# Editing a minibinder against a VapC45 PIN-like protein

The target is a VapC45 PIN-like domain-containing protein from Pseudomonadota, possibly a single domain of it: MKVFVDHNISPHLARGLHCILAPEGHTVTALEDKFDRGVADATWIGQLGREGGWWVLTDDHRIKTRPPERAAWRAANMRGLFLAKGWRTLSTVTKAGRLLLSWSKFVDIDRVTTGAAMYEVPIGFNTGLRQLPF

The starting binder has 86 residues: SDPAEFARALAKQLLSEADEDDNADFDDKEKALVKAIANGDVDKAQEAARKLLDDDTTTTPASRRRRKLFIALARFFLKFRKYFSS

Predicted structure:
């Protein structure tokens, strides 16, 4: 599973997850390790869409509410994991632990998600993912 | 030593989650691994990692999926063991 972590989330989170998950065949990439930090949303969304196979991990819900960003998302067939409220107050290491505990759920939806999609990641790792309208 | 420091902090976090009964259902091997890593006990962590990787006990599909996290952590620890000793 390939996961791209946007600039609103610590690149240390992405790099730490990658160290643990890469031997198991997953990829976790921080935005700043792939793009210039000032890159526009439409640019990285478009590029990831052309590459294919990416999920985006983000806590920026404006992507789903602003029409240009939604249109770019649909055009790229982008798939997103949107962190629910409450994640922002967690430490980087607490986020990492809960994301790892949720990781099997991400693998499950990856197998069945074939088009543009947005899922909400609840703060509890025993709770199912909720598909978001956009 | 970023990987070892990250892994020790992660182990402490996972151990804290295991102590909250409603949030995690870790078995004894999984708890032993994260406890040893969190405490910096490299010899116990190596023993716990080997026992976890050698476990052929049949489990539910859900248990097996969660076990993959601890398999990944066990393999990571064994690969980077020398960085945990310093």
């Amino acid at each position: 599973m390939k996961v791209f972590v946007d600039h609103n989330i610590s690149p240390h989170l992405a790099r730490g997850l990658h160290c643990i998950l890469a031997p198991e065949g997953h990829t976790v990439t921080a935005l700043e390790d792939k793009f210039d930090r000032g890159v526009a949303d439409a640019t990285w969304i478009g590029q990831l869409g052309r590459e294919g196979g990416w999920w985006v991990l983000t806590d920026d819900h404006r992507i789903k509410t602003r029409p240009p960003e939604r249109a770019a998302w649909r055009a790229a067939n982008m798939r997103g994991l949107f962190l629910a409220k409450g994640w922002r107050t967690l430490s980087t290491v607490t986020k990492a632990g809960r994301l790892l505990l949720s990781w099997s759920k991400f693998v499950d939806i990856d197998r069945v998600t074939t088009g543009a999609a947005m899922y909400e990641v609840p703060i509890g790792f025993n709770t199912g993912l909720r598909q978001l309208p956009f | 030593s970023d990987p070892a420091e990250f892994a020790r902090a992660l182990a402490k976090q996972l151990l804290s989650e295991a102590d909250e009964d409603d949030n995690a259902d870790f078995d004894d091997k999984e708890k032993a691994l994260v406890k040893a890593i969190a405490n910096g006990d490299v010899d116990k962590a190596q023993e716990a990692a080997r026992k976890l990787l050698d476990d052929d006990t049949t489990t539910t599909p859900a248990s097996r999926r969660r076990r993959k996290l601890f398999i990944a952590l066990a393999r990571f620890f064994l690969k980077f063991r020398k960085y945990f000793s310093s």

The site is mostly helical. On the target, Cys19, Ile20, Val93, Ala96, Leu100 and Leu101 offer nonpolar surface, alongside charged Glu24, Arg98, Asp108 and Arg111 and a loop carrying Phe125 and Asn126. The binder meets it with helix 1, the following loop and helix 4.

All structures here are models, and all effects on binding are predicted from them, not measured. Each candidate is built on and compared with the incumbent, the best design so far.

## p.Ser16Arg

What does arginine at position 16 of helix 1 do?

It is predicted to strengthen binding and is kept. Neither side chain touches the target steadily, and binder Arg66 loses its packing on target Phe125, so the contacts leave the gain unexplained.

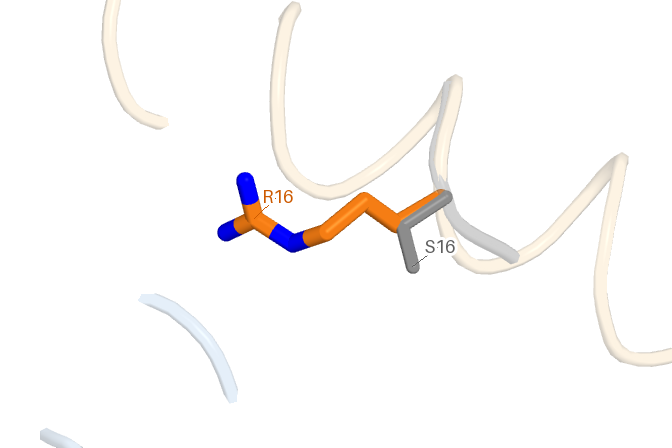
p.Ser16Arg, with no target residue near enough to draw; close-ups show old side chains gray, new ones orange and target residues blue. Each close-up shows one of several predicted models, with close polar atoms joined by dashes; only those that persist from model to model count as bonds in the text.

## p.Ala9Glu/p.Ala24Leu

How does the binder fare with glutamate in helix 1 and leucine in the loop?

Predicted binding strengthens greatly, and both edits stay. Ala24 only grazed target Phe125, whereas Leu24 packs against both Phe125 and Leu101, plausibly burying more nonpolar surface. Glu9 retains alanine's contact with target Val93, and binder Arg65 gains a hydrogen bond to target Ser104. Neither edit is tested alone.

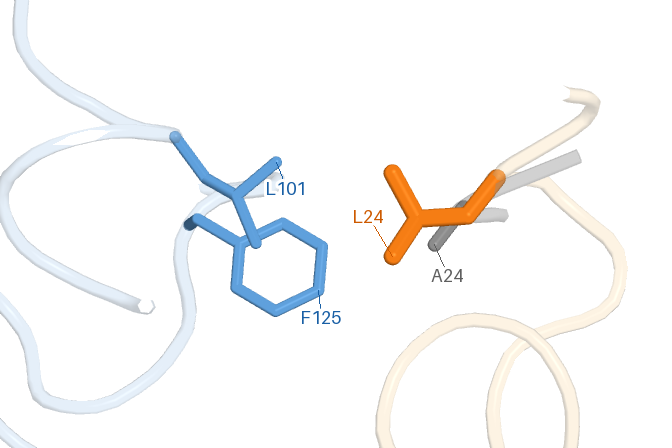
p.Ala24Leu beside target Leu101 and Phe125.

## p.Phe6Asp/p.Leu10Ile

What follows from aspartate and isoleucine in helix 1?

The pair is predicted to weaken binding greatly and is dropped. Phe6 lay against target Gly16, Ile20 and Ala96, and Leu10 against Ala96 and Leu100. The candidate cannot be placed reliably, so its contacts are unknown. Charge on this nonpolar patch is a likely cost, though isoleucine's branching may also matter.

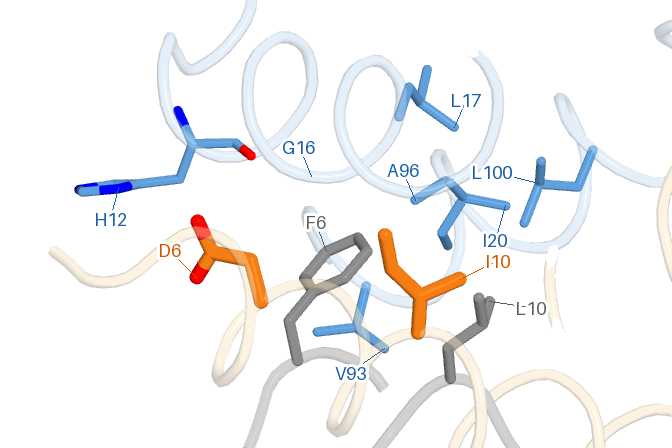
p.Phe6Asp/p.Leu10Ile with target Gly16, Ile20, Val93, Ala96 and Leu100.

## p.Gln13Val/p.Glu17Leu/p.Pro61Arg

What if helix 1 takes two nonpolar residues and helix 4 an arginine?

Together they are predicted to strengthen binding, making a new incumbent. Val13 covers target Val93 and Thr94, as glutamine did. Leu17 gives up the salt bridge to target Arg98 but still packs on it and Leu101. Position 61 makes no steady contact either way. Nonpolar packing may help, but the credit cannot be divided.

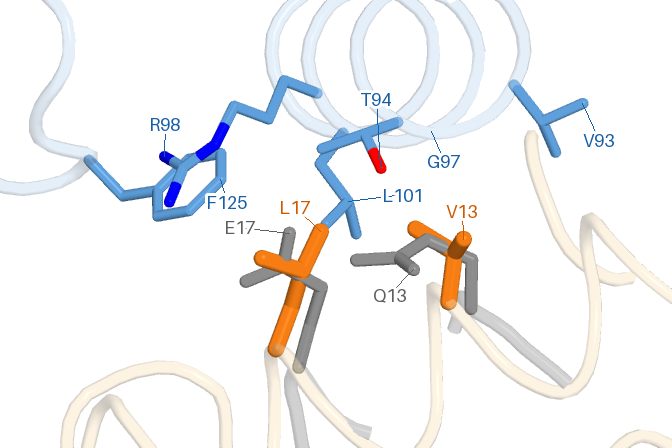
p.Gln13Val/p.Glu17Leu facing target Val93, Thr94, Arg98 and Leu101.

## p.Asn23Thr

How does threonine compare with asparagine in the loop?

Predicted binding barely moves, so Asn23 stays. Both small polar residues pack against and hydrogen-bond to target Asn126, apparently doing the same job.

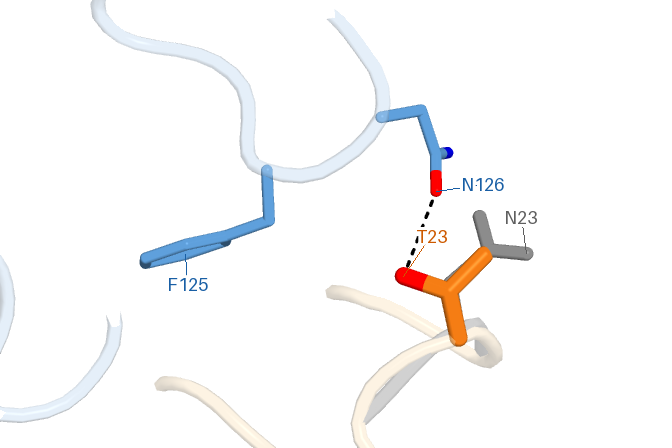
p.Asn23Thr near target Phe125 and Asn126.

## p.Lys68Arg/p.Ala72Asn/p.Arg81Val

What comes of these edits along helix 4?

Binding is predicted to strengthen, and all three are carried forward. Unlike Lys68, Arg68 reaches target Glu24 and forms a salt bridge. Ala72 simply rested on Glu24; Asn72 hydrogen-bonds to it and to the target's Ile20 backbone, while packing on Ile20 and Pro23. Position 81 stays out of contact. The polar network may outweigh the packing that binder Phe6 and Leu69 lose.

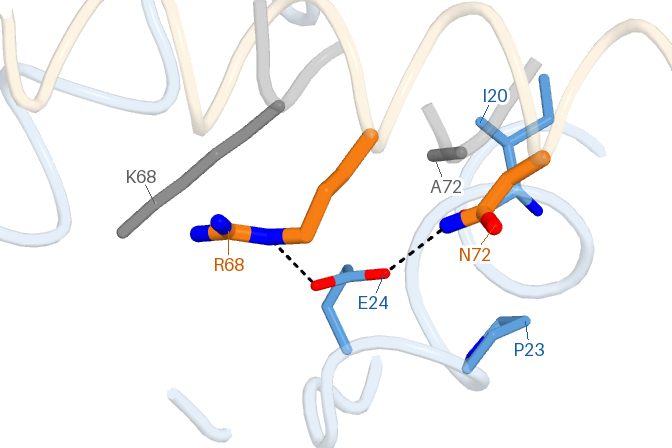
p.Lys68Arg/p.Ala72Asn with target Ile20, Pro23 and Glu24.

## p.Asp27Ser/p.Gln46Arg/p.Lys82Asp

What happens when charges change in the loop, helix 3 and helix 4?

Little changes in predicted binding, and the incumbent stands. None of these positions contacts the target steadily, before or after.

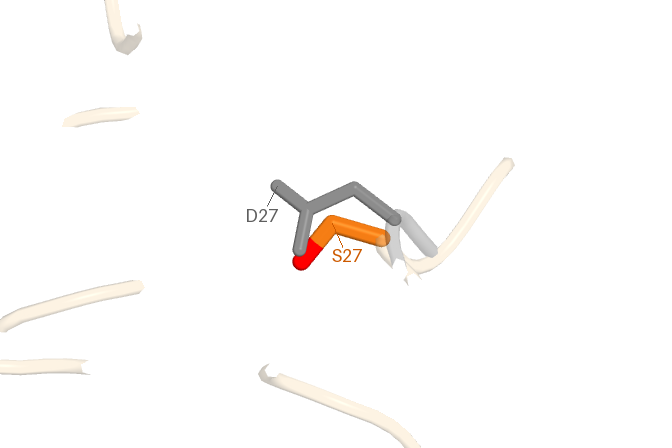
p.Asp27Ser, with no target residue close enough to show.

## p.Leu10Thr/p.Ala62Thr/p.Phe76Val

What do two threonines and a valine do across helices 1 and 4?

They leave predicted binding about level and are not kept. Thr10 holds target Ala96 but loses leucine's reach to Val93 and Leu100. Thr62 hydrogen-bonds to target Ser104, which alanine scarcely touched, and Val76 keeps the contact with target Cys19. Loss and gain may cancel.

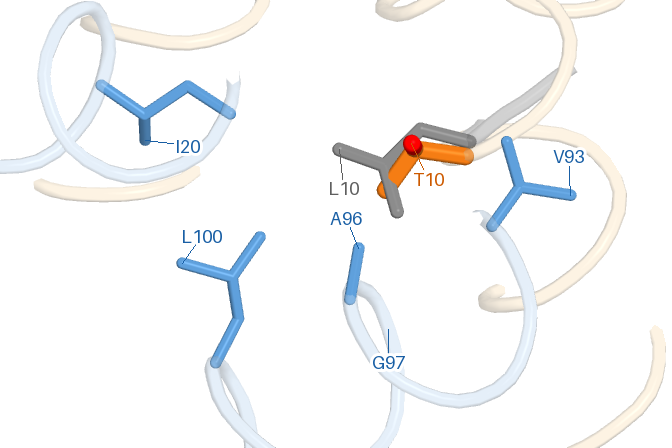
p.Leu10Thr among target Ile20, Val93, Ala96 and Leu100.

## p.Phe26Tyr/p.Phe76Leu

How do tyrosine in the loop and leucine in helix 4 perform?

The prediction is essentially unchanged, so both phenylalanines remain. Tyr26 still packs on target Leu101, and Leu76 on target Cys19, suggesting that the latter contact needs no ring.

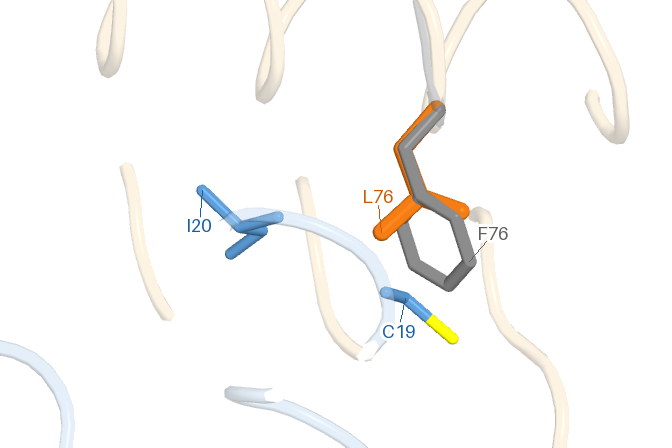
p.Phe76Leu next to target Cys19 and Ile20.

## p.Phe26Leu/p.Arg61His/p.Arg65Ala

What results from leucine in the loop with both these helix 4 arginines replaced?

This candidate is predicted to weaken binding and is discarded. Ala65 loses arginine's salt bridge to target Asp108, hydrogen bonds to Ser104 and packing on Val107. Leu26 no longer reaches target Leu101. The helix 4 edits remove positive charge near target Arg111, but that apparently fails to repay the losses.

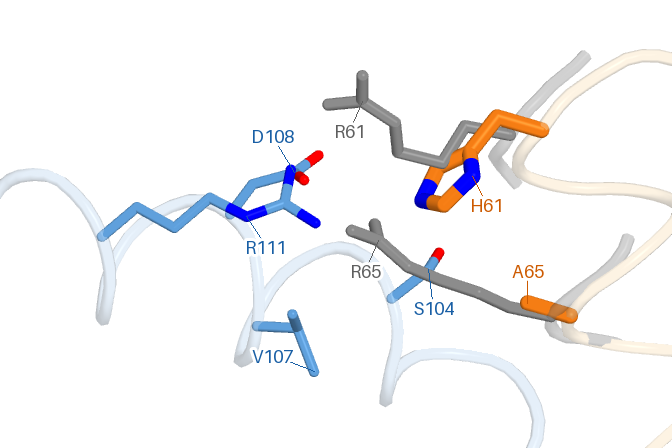
p.Arg61His/p.Arg65Ala opposite target Ser104, Val107, Asp108 and Arg111.

## p.Leu17Glu/p.Asp54Gln/p.Arg65Phe

What about glutamate in helix 1, glutamine in helix 3 and phenylalanine in helix 4?

Predicted binding holds steady, and the incumbent remains. Phe65 trades arginine's polar bonds for packing on target Glu24, His26, Trp103 and Ser104, which may compensate. Glu17 restores the salt bridge to target Arg98, and position 54 has no steady contact.

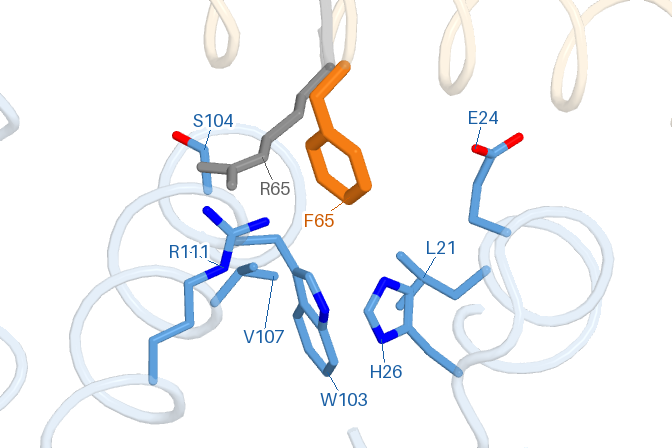
p.Arg65Phe with target Glu24, His26, Trp103, Ser104 and Val107.

## p.Ala7Leu/p.Phe80Asn

What is the effect of leucine in helix 1 with asparagine in helix 4?

Weaker binding is predicted, and neither is adopted. Neither position touches the target steadily, yet binder Leu14, Leu17 and Asp21 lose packing on target Gly97, Leu101 and Phe125, respectively. The effect may be indirect, through the binder's own fold.

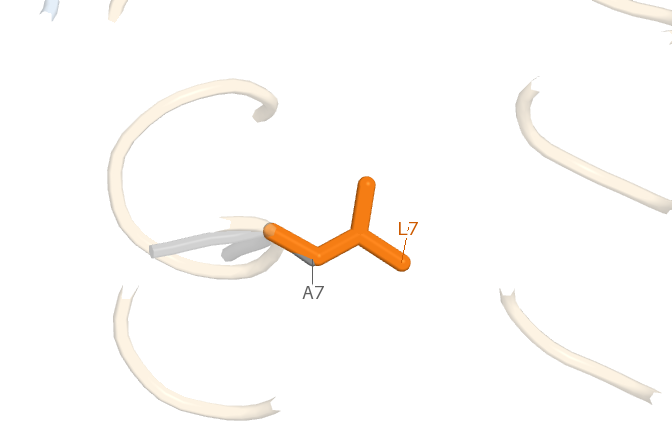
p.Ala7Leu, with no target residue within drawing range.

## p.Leu10Met/p.Val13Leu/p.Ala62Thr

How do methionine and leucine in helix 1 combine with threonine in helix 4?

They are predicted to weaken binding and are set aside. Met10 shifts from target Val93 and Leu100 toward Ile20 and Gly97, while Leu13 keeps target Thr94 but loses Val93. Thr62 again bonds to target Ser104. Both helix 1 positions leaving Val93 may explain the decline.

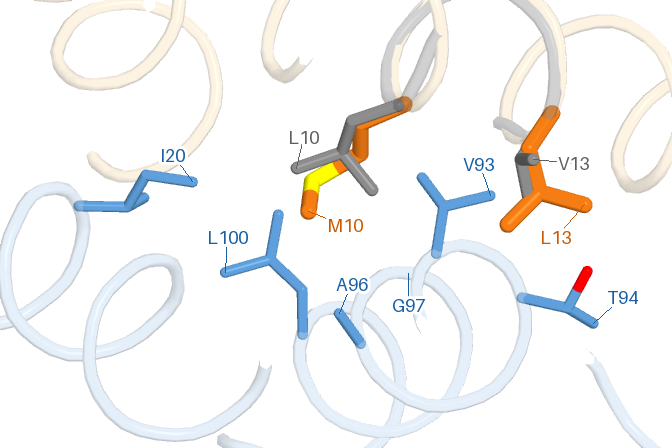
p.Leu10Met/p.Val13Leu around target Ile20, Val93, Thr94, Ala96 and Leu100.

## p.Leu14Phe/p.Arg65Met/p.Phe80Glu

What do phenylalanine in helix 1 and methionine and glutamate in helix 4 bring?

No clear change in binding is predicted, so the incumbent stays. Phe14 adds target Leu100 to its contacts with Gly97 and Leu101. Met65 forgoes the polar bonds but packs on target Trp103, Ser104 and Val107. Glu80 makes no steady contact, and shows that losing Phe80 need not be costly.

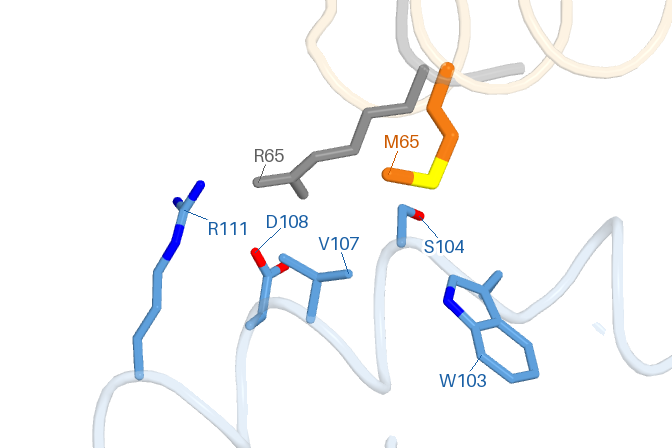
p.Arg65Met beside target Trp103, Ser104, Val107 and Asp108.

## p.Leu10Asn/p.Leu17Glu/p.Arg61Lys

What if helix 1 takes asparagine and glutamate, and helix 4 lysine?

Predicted binding weakens sharply, and the edits are dropped. Asn10 only brushes the nonpolar target patch that leucine covered. Glu17 pairs with target Arg98, and Lys61 keeps a positive charge near target Arg111. Since Glu17 appeared earlier in a level candidate, the polar amide at position 10 is the likeliest cause.

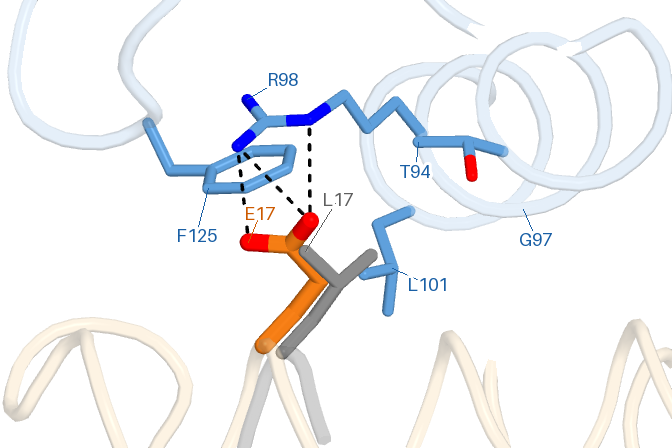
p.Leu17Glu near target Arg98, Leu101 and Phe125.

## p.Val13Ile/p.Leu69Ala/p.Phe76Trp

How does resizing nonpolar residues in helices 1 and 4 play out?

Binding is predicted to stay much the same, and the edits are not retained. Ile13 preserves contact with target Val93 and Thr94. Ala69 touches target Leu100 instead of Leu21, and Trp76 spreads from target Cys19 onto Gly16 and Ile20, with no net benefit.

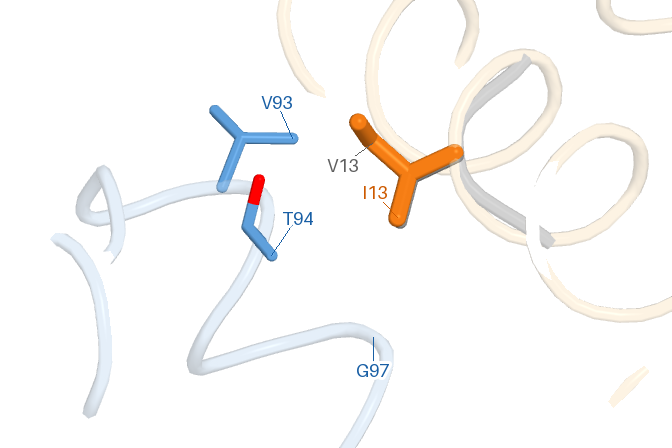
p.Val13Ile against target Val93, Thr94 and Gly97.

## The resulting design

The best design carries p.Ala9Glu/p.Gln13Val/p.Ser16Arg/p.Glu17Leu/p.Ala24Leu/p.Pro61Arg/p.Lys68Arg/p.Ala72Asn/p.Arg81Val. Its interface is confidently modelled, and it is predicted to bind far more strongly than the start.

Its sequence is: SDPAEFARELAKVLLRLADEDDNLDFDDKEKALVKAIANGDVDKAQEAARKLLDDDTTTTRASRRRRRLFINLARFFLKFVKYFSS

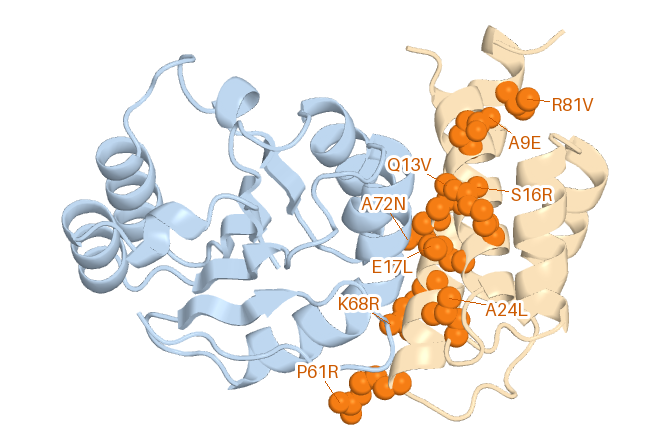
The final complex, with the target pale blue, the binder pale orange and side chains that differ from the start as orange spheres.

## What this target wants

The predictions favor a nonpolar face on binder helix 1: Phe6, Leu10, valine or isoleucine at 13, and leucine or phenylalanine at 14, covering target Gly16 and the stretch from Val93 to Leu101. In the loop, they favor leucine at 24 and an aromatic ring at 26, both against target Leu101, with Leu24 also reaching Phe125.

On helix 4, they favor Arg68 and Asn72 as polar partners for target Glu24. Position 65 appears to need a large side chain near target Ser104, whether arginine, phenylalanine or methionine, while 76 accepts nonpolar residues of many sizes.

Most edits came in groups, so the warnings are inferences: avoid charge at binder position 6, asparagine at 10, alanine at 65, and combinations that pull both 10 and 13 off target Val93.